# Antibody substitutions at a lysine-bearing loop of a DUF2218 protein

A lysine stood out at this site on the target, a DUF2218 domain-containing protein. It lay in a loop between a histidine and a phenylalanine, near a hydrophobic patch and several helical histidines. The binder was an antibody Fv. All structures and changes in binding described here came from computation, and none was measured.

Target sequence: MKSTTHLLTNDGKRIAKRLVNHWKHKFEVQETEQDFKILMPTATITLAPETEQLNVAIDSQLDDHNHLEKVVLDHLNRMAQQEFQVEWQH

Starting design: VH: QVQLVQSGAEVKKPGASVKVSCKGSGYTSPDIWIHWVRQAPGQRLEWIGEINYHIKIGYYNQKFKGRVTLTVDISASTAYMELSSLRSEDTAVYYCARSEYDPEVYFGLEVWGQGTLVTVSS VL: DVVMTQSPLSLPVTPGEPASISCRSSQSLLNSNGNTFLNWYLQKPGQSPQLLIYGASNRFSGVPDRFSGSGSGTDFTLKISRVEAEDVGVYYCMQDFKRPYTFGQGTKVEIK

Co-folded model of the target and the binder:
Amino acid sequence: MKSTTHLLTNDGKRIAKRLVNHWKHKFEVQETEQDFKILMPTATITLAPETEQLNVAIDSQLDDHNHLEKVVLDHLNRMAQQEFQVEWQH
Amino acid sequence: QVQLVQSGAEVKKPGASVKVSCKGSGYTSPDIWIHWVRQAPGQRLEWIGEINYHIKIGYYNQKFKGRVTLTVDISASTAYMELSSLRSEDTAVYYCARSEYDPEVYFGLEVWGQGTLVTVSS
Amino acid sequence: DVVMTQSPLSLPVTPGEPASISCRSSQSLLNSNGNTFLNWYLQKPGQSPQLLIYGASNRFSGVPDRFSGSGSGTDFTLKISRVEAEDVGVYYCMQDFKRPYTFGQGTKVEIK
Repeated sequence: MKSTTHLLTNDGKRIAKRLVNHWKHKFEVQETEQDFKILMPTATITLAPETEQLNVAIDSQLDDHNHLEKVVLDHLNRMAQQEFQVEWQH
Repeated sequence: QVQLVQSGAEVKKPGASVKVSCKGSGYTSPDIWIHWVRQAPGQRLEWIGEINYHIKIGYYNQKFKGRVTLTVDISASTAYMELSSLRSEDTAVYYCARSEYDPEVYFGLEVWGQGTLVTVSS
Repeated sequence: DVVMTQSPLSLPVTPGEPASISCRSSQSLLNSNGNTFLNWYLQKPGQSPQLLIYGASNRFSGVPDRFSGSGSGTDFTLKISRVEAEDVGVYYCMQDFKRPYTFGQGTKVEIK
């Protein structure tokens, strides 16, 4: 299952980097010039910042995608100190 | 006060499986990890694995590869450890423990269950 | 695997006296964010382990101030400034820097 959304923000790179730094103790992380990846045994989260938005993708092997979507959004909200309203696309 | 309450003692024969439950309450952090640790008689504590309570993704000590499965039932506030192909060497007290992983505060294993004795005898 | 080595393994103490326990790791427990992943636990007789110190030097909530942790890199120390009867049990250091997480052998503290 692949889920995508975006956060409207001008601070996407900083937000993504804060989440990666938070989770790199528990998960393998990868950083390129274009995006950040958080690698889990059964899922990959991709954070791709742009000037006015942060693109978020979750590629999960599990059917229970709603839990991971909620966890990822909750963490991004904490990293941004802001509550985003998003629509997930599947 | 957060508590972890484990299922009762088990006696098993070699080759069987055991499933230990760990019921908790008061999960306020979005990033909670449930760890499993065992202690054989007279031995040091040994880490078995951990599972993220909300994400339900686990990591395992390679020593137990293929024999341990960690799961979570969020609606029951319960984590489980299943150990298969039991041997006499698996006789131990099995603990669950909780860690809150928070960007402002990182703790070790802050809350422990009471332990579950699993005895494997032929 | 990261090997954790404690000394001494047995520590008989007189009440009111200080005690000191050493823990060494086979590699640095300091991550790139400057955090140290070394914790101390006490297992009192017949009880589950309980957290005393996290991050090498931070006392966990409710832990008496006679307990202190220090060290960095690979060498760590737990000190009890004045041992009390309730402090008896087995003390373990643990690294949660790199999976699999590992414990020291334990140090049994008991009253002479």

Residues were numbered sequentially along each chain, without an antibody numbering scheme.

In the starting model, target Lys26 formed a salt bridge with heavy-chain Glu50 and lay against heavy-chain Trp33 and Tyr101. CDR-H2 covered the hydrophobic patch around target Phe27 and Met40, while the light chain reached target Lys24, His25 and Lys26. This design served as the first running best.

## 1. Heavy-chain glycine 58 to tyrosine and tyrosine 59 to histidine

One would have expected this double mutant to bind the target far more weakly than the running best. In CDR-H2, Tyr59 had rested against target Phe27 and Pro41, and Gly58 had only grazed that proline. The mutant could not be placed reliably on the target, so its contacts were unknown. A bulky ring in place of glycine may have strained the loop, or histidine may have covered the hydrophobic surface poorly. Neither substitution was kept.

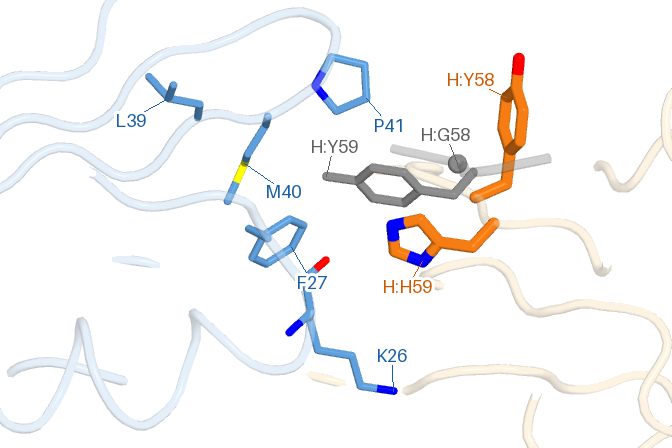
Heavy-chain glycine 58 to tyrosine and tyrosine 59 to histidine, with old side chains in gray, new ones in orange, and target Lys26, Phe27, Leu39, Met40 and Pro41 in blue. The close-ups each come from a single predicted structure, whose polar contacts are dashed; only those that persist from model to model count as bonds in the text.

## 2. Light-chain asparagine 33 to aspartate and asparagine 35 to isoleucine

Under these CDR-L1 substitutions, the predicted interface became stronger. Light-chain Asn33 had hydrogen-bonded to target Lys24, and Asp33 made a salt bridge with it instead. Position 35 had no persistent target contact before or after this step. Elsewhere, heavy-chain Tyr106 settled against target His25, and light-chain Ser32 lost its hydrogen bond to target Lys24.

Aspartate added a complementary charge with little change in shape, which seemed the likeliest explanation, although it was not tested alone. Both substitutions were carried forward.

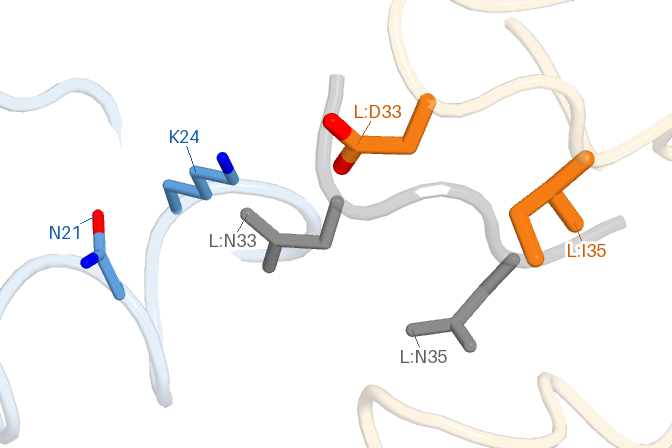
Light-chain asparagine 33 to aspartate and asparagine 35 to isoleucine, shown with target Asn21 and Lys24.

## 3. Heavy-chain isoleucine 55 to leucine and light-chain phenylalanine 97 to leucine

With these leucines, the binder ended up binding better in the prediction. Heavy-chain Leu55, in CDR-H2, met the same target residues as the isoleucine had: Trp23, Phe27, Met40 and Val71. Light-chain position 97, in CDR-L3, only brushed target His25 with either side chain.

The contacts did not explain the gain. Leucine branches farther from the backbone than isoleucine and may have fitted the patch more comfortably, but the light-chain substitution could also have contributed. Both entered the running best.

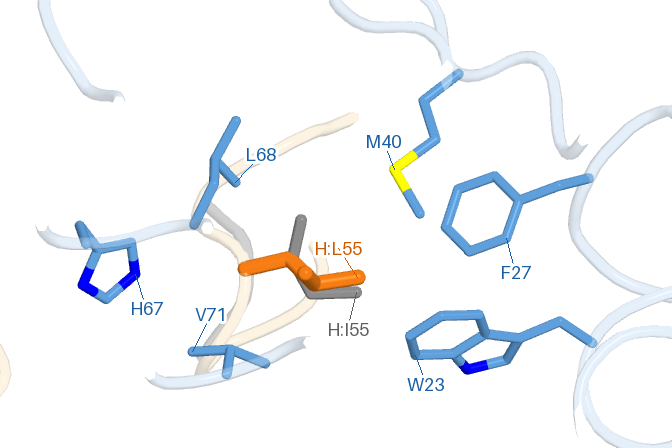
Heavy-chain isoleucine 55 to leucine, shown with target Trp23, Phe27, Met40, His67, Leu68 and Val71.

## 4. Heavy-chain serine 99 to glutamine

Introducing glutamine at this CDR-H3 position raised the predicted affinity. Ser99 had made no lasting contact with the target, whereas Gln99 hydrogen-bonded to target Lys26. The rest of CDR-H3 also engaged more closely: Tyr101 gained a hydrogen bond to the backbone of target His25, the backbone of Pro103 bonded to the same histidine, and Tyr106 leaned against target Lys26.

The longer side chain apparently carried a polar group across a gap that serine could not span. This mutant became the running best.

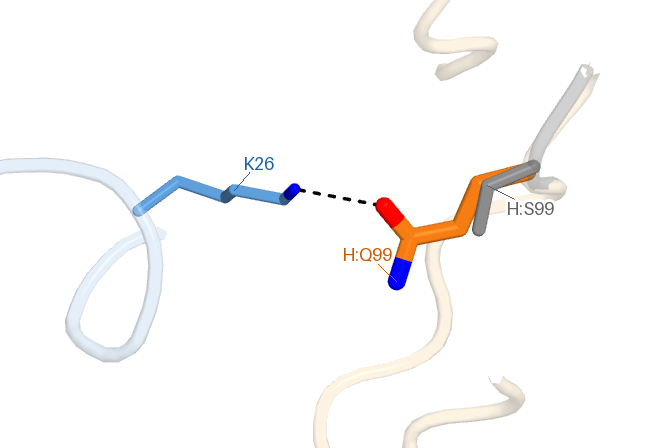
Heavy-chain serine 99 to glutamine, shown with target Lys26.

## 5. Heavy-chain aspartate 31 to histidine

The histidine mutant was assessed, and the computed verdict was strongly detrimental. Asp31, in CDR-H1, had hydrogen-bonded to target His22 and Trp23. The new ring bonded to and lay against His22 but lost the link to Trp23. Heavy-chain His54 also left target Val71, and heavy-chain Tyr101 lost its contact with target Trp23 and its bond to the His25 backbone.

A compact carboxylate probably suited these ring NH donors better than a larger imidazole did. Aspartate was retained.

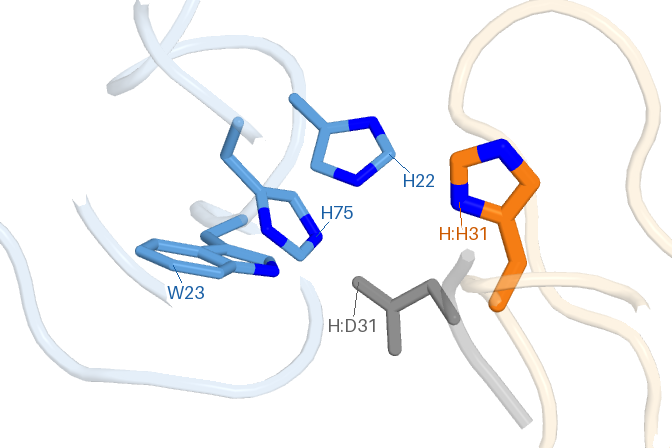
Heavy-chain aspartate 31 to histidine, shown with target His22, Trp23 and His75.

## 6. Heavy-chain glutamate 50 to threonine and proline 103 to tyrosine

Per the model, this pair probably impaired recognition of the target severely. Glu50, in CDR-H2, had supplied the salt bridge to target Lys26. Pro103, in CDR-H3, had sat against target His22 and bonded through its backbone to target His25.

No trustworthy arrangement of the mutant complex emerged. Threonine lacks the charge and reach of glutamate, and replacing proline could have loosened CDR-H3, so either substitution might have been responsible. The pair was dropped.

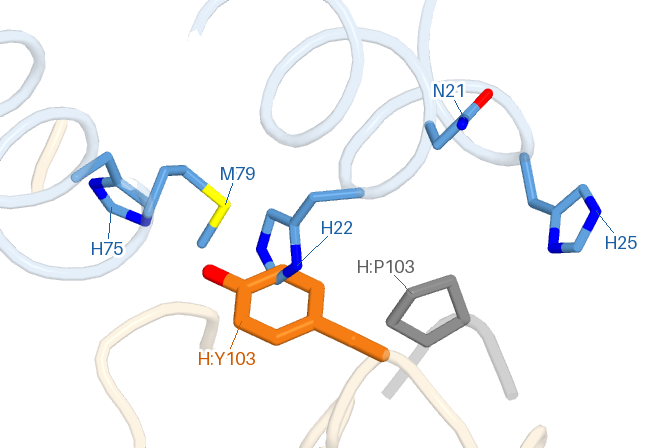
Heavy-chain proline 103 to tyrosine, with the mutant laid onto the earlier design's pose beside target Asn21, His22, His25, His75 and Met79.

## 7. Heavy-chain proline 30 to threonine and light-chain arginine 99 to tyrosine

Compared with the running best, this mutant was expected to bind much more weakly. In CDR-H1, Pro30 had lain against target Arg78, while Thr30 touched target Asp74 and hydrogen-bonded to His75. In CDR-L3, Arg99 had bonded to the backbone of target Lys26 despite their like charges, and Tyr99 hardly reached that residue.

Heavy-chain Asp31 and Pro103 gained contacts along the target's His75 to Met79 stretch, but heavy-chain Leu55 and Tyr101 both left target Trp23, and heavy-chain Lys56 left target His67. The new contacts and the relief of charge repulsion apparently did not repay these losses. Neither substitution was carried forward.

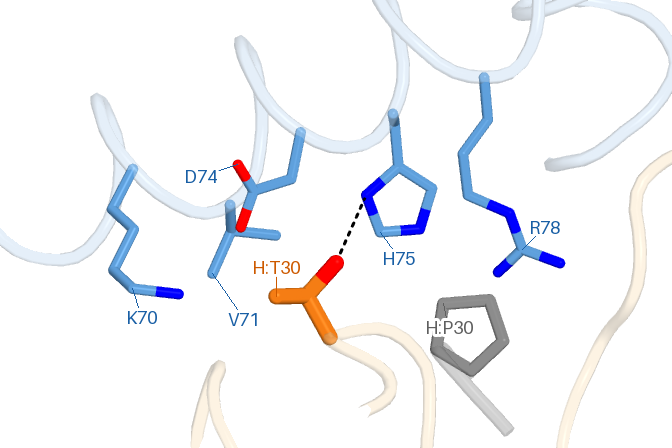
Heavy-chain proline 30 to threonine, shown with target Lys70, Val71, Asp74, His75 and Arg78.

## 8. Heavy-chain glutamate 50 to glycine and tyrosine 59 to aspartate

Under these CDR-H2 substitutions, the modelled interface became far weaker. Neither Gly50 nor Asp59 held a stable contact with the target. The salt bridge to target Lys26 disappeared, along with the tyrosine's hydrogen bond to that residue's backbone and its cover over target Phe27 and Pro41. Heavy-chain His54 also parted from target Val71.

Charge pairing and aromatic packing were removed together, so their shares of the loss could not be separated. The running best was unchanged.

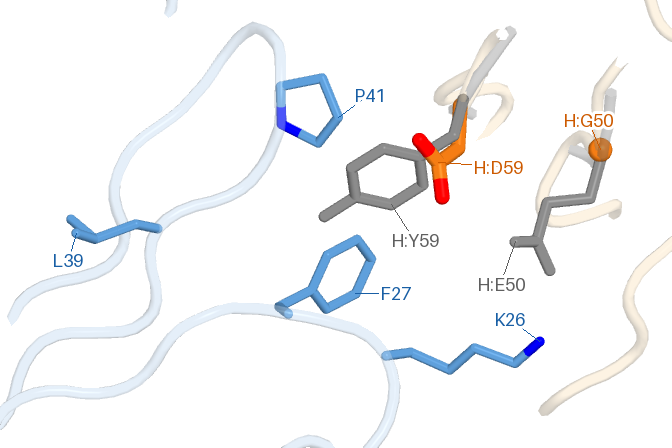
Heavy-chain glutamate 50 to glycine and tyrosine 59 to aspartate, shown with target Lys26, Phe27, Leu39 and Pro41.

## 9. Heavy-chain tyrosine 59 to aspartate and tyrosine 101 to asparagine

With both tyrosines replaced, the binder ended up with worse predicted binding. Heavy-chain Asp59 again failed to engage the target. In CDR-H3, Tyr101 had nestled among target His22, Trp23, His25 and Lys26 and bonded to the backbones of both histidines. Asn101 only skimmed this surface, and the backbone bond from heavy-chain Pro103 to target His25 was lost.

Small polar side chains seemed unable to replace the broad rings. The penalty was milder than in mutant 8, which shared Asp59, hinting that heavy-chain Glu50 mattered greatly there. The mutant was set aside.

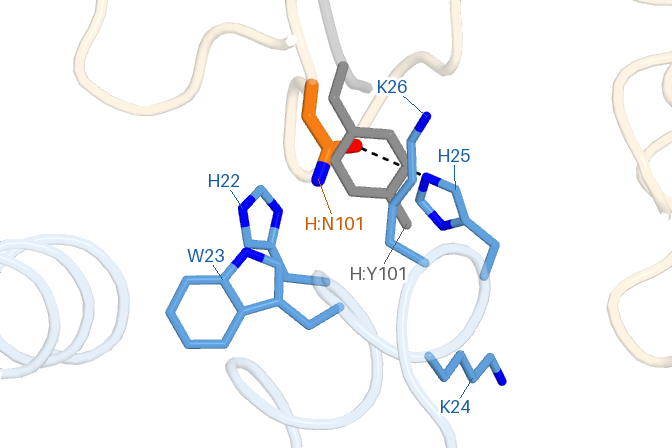
Heavy-chain tyrosine 101 to asparagine, shown with target His22, Trp23, Lys24, His25 and Lys26.

## 10. Heavy-chain lysine 56 to tyrosine and tyrosine 101 to serine

Introducing this pair lowered the computed affinity. In CDR-H2, Tyr56 rested on target His67 as the lysine had, but heavy-chain Ser101 made only glancing contact with target His22 and His25. Heavy-chain Pro103 and light-chain Asp33 lost hydrogen bonds to target His25, and heavy-chain Tyr106 left target Lys26.

Gains elsewhere, including a salt bridge from heavy-chain Glu104 to target Arg18, did not compensate. The contacts pointed toward the missing ring at position 101, though the pairing left this uncertain. Neither substitution was kept.

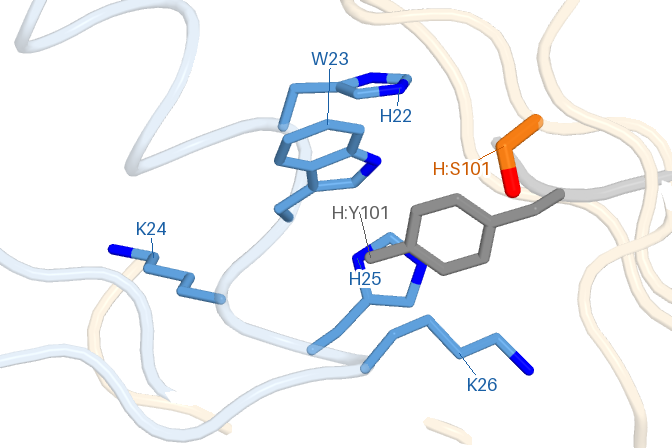
Heavy-chain tyrosine 101 to serine, shown with the target segment from His22 to Lys26.

## 11. Heavy-chain lysine 56 to threonine

The predicted verdict on the threonine mutant was that it was essentially inconsequential. Heavy-chain Lys56 had lain along target His67, which the shorter Thr56 scarcely reached. That contact therefore seemed to contribute little. The running best kept its lysine.

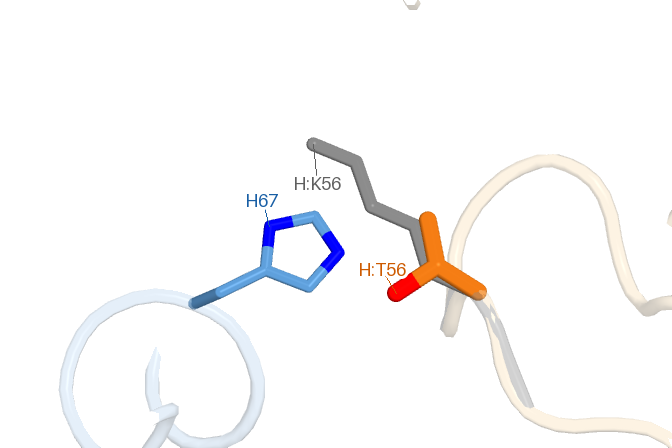
Heavy-chain lysine 56 to threonine, shown with target His67.

## 12. Heavy-chain leucine 55 to tyrosine and tyrosine 101 to phenylalanine

According to the model, these substitutions probably caused a large loss of recognition. Heavy-chain Tyr55 gave up the leucine's packing against target Trp23, Phe27, Met40 and Val71, making only a backbone hydrogen bond to target His67. Heavy-chain Phe101 stayed against target His22, His25 and Lys26, but lost Trp23 and the bonds to the target backbone. Heavy-chain His54, Lys56 and Pro103 also lost contacts, although Ile57 gained one with target Phe27.

Tyrosine may have been too large for the hydrophobic patch, and the lost hydrogen bonds at position 101 may have added to the cost. Both substitutions were discarded.

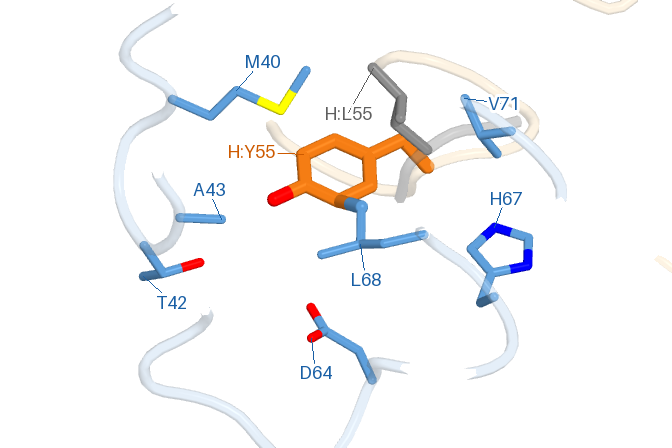
Heavy-chain leucine 55 to tyrosine, shown with target Met40, Thr42, Ala43, Asp64, His67, Leu68 and Val71.

## 13. Heavy-chain tyrosine 101 to aspartate

One would have expected the aspartate mutant to bind more weakly than the running best. Heavy-chain Asp101 made only marginal contact with target His22 and Lys26, and the tyrosine's hydrogen bonds were gone. Heavy-chain Pro103 again lost its bond to target His25, while heavy-chain Asp31 gained packing against target His22.

This substitution isolated position 101. Even near a lysine, a negative charge apparently could not stand in for the ring, in keeping with the asparagine and serine mutants. Tyrosine stayed.

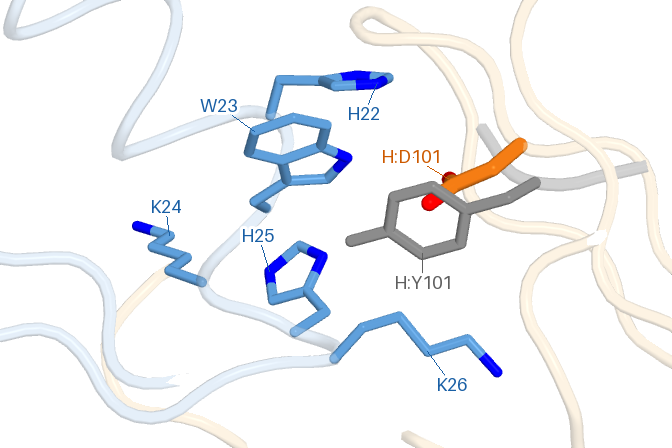
Heavy-chain tyrosine 101 to aspartate, shown with target His22, Trp23, Lys24, His25 and Lys26.

## 14. Heavy-chain tryptophan 33 to glutamine

Under this CDR-H1 substitution, the predicted interface became much weaker. Heavy-chain Trp33 had spanned target Lys26 and Phe27, whereas Gln33 reached only the lysine. Heavy-chain Tyr101 lost its bonds to the target backbone and its packing against His25, although heavy-chain Asp31 gained packing against target His22.

The indole probably both covered the target loop and helped hold the tyrosine in place. Tryptophan was retained.

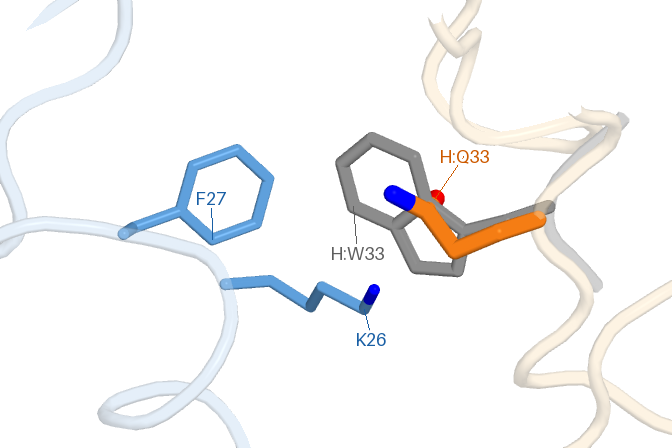
Heavy-chain tryptophan 33 to glutamine, shown with target Lys26 and Phe27.

## 15. Heavy-chain isoleucine 57 to leucine

As for this CDR-H2 substitution, the modelled binder ended up binding about as well as before. Heavy-chain Ile57 had touched target Met40, Pro41 and Leu68, and Leu57 kept Met40 and Pro41. Either aliphatic shape seemed adequate, and the Leu68 contact appeared dispensable. Isoleucine remained in the running best.

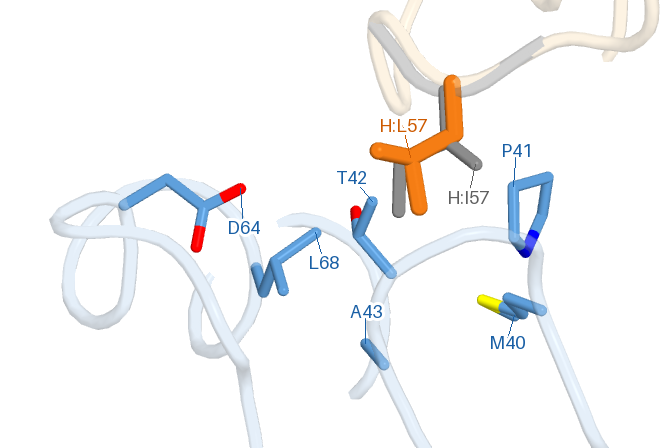
Heavy-chain isoleucine 57 to leucine, shown with target Met40, Pro41, Thr42, Ala43, Asp64 and Leu68.

## The final design and the target's preferences

Mutant 4 ranked best overall, with a confidently modelled interface and far better predicted binding than the start. It carried heavy-chain isoleucine 55 to leucine and serine 99 to glutamine, together with light-chain asparagine 33 to aspartate, asparagine 35 to isoleucine and phenylalanine 97 to leucine.

Final design: VH: QVQLVQSGAEVKKPGASVKVSCKGSGYTSPDIWIHWVRQAPGQRLEWIGEINYHLKIGYYNQKFKGRVTLTVDISASTAYMELSSLRSEDTAVYYCARQEYDPEVYFGLEVWGQGTLVTVSS VL: DVVMTQSPLSLPVTPGEPASISCRSSQSLLNSDGITFLNWYLQKPGQSPQLLIYGASNRFSGVPDRFSGSGSGTDFTLKISRVEAEDVGVYYCMQDLKRPYTFGQGTKVEIK

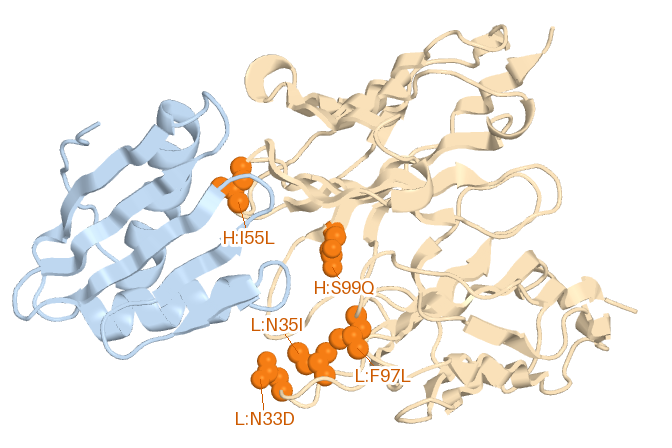
The whole final complex, with the target in pale blue, the binder in pale orange and the side chains that differ from the start as orange spheres.

The predictions favored a binder that surrounded target Lys26 with an acid at heavy-chain position 50, a long neutral hydrogen-bonding side chain at 99, and the aromatic rings of heavy-chain Trp33 and Tyr101. They also favored a compact aspartate at heavy-chain position 31, facing target His22 and Trp23. Single substitutions supported all of these except Glu50.

Evidence from paired substitutions was less direct. It favored heavy-chain Leu55 on the hydrophobic patch, heavy-chain Tyr59 over target Phe27 and Pro41, and light-chain Asp33 opposite target Lys24. Heavy-chain positions 56 and 57 tolerated threonine and leucine, respectively.

The predictions argued against trading the central aromatic rings for smaller polar groups, removing the acids that faced the target's His22 to Lys26 segment, or replacing heavy-chain Pro30 and light-chain Arg99 together. More tentatively, they disfavored bulky rings at heavy-chain positions 55, 58 and 103. New contacts at the edge of the site did not make up for a looser predicted hold on the lysine-bearing loop and its neighbors.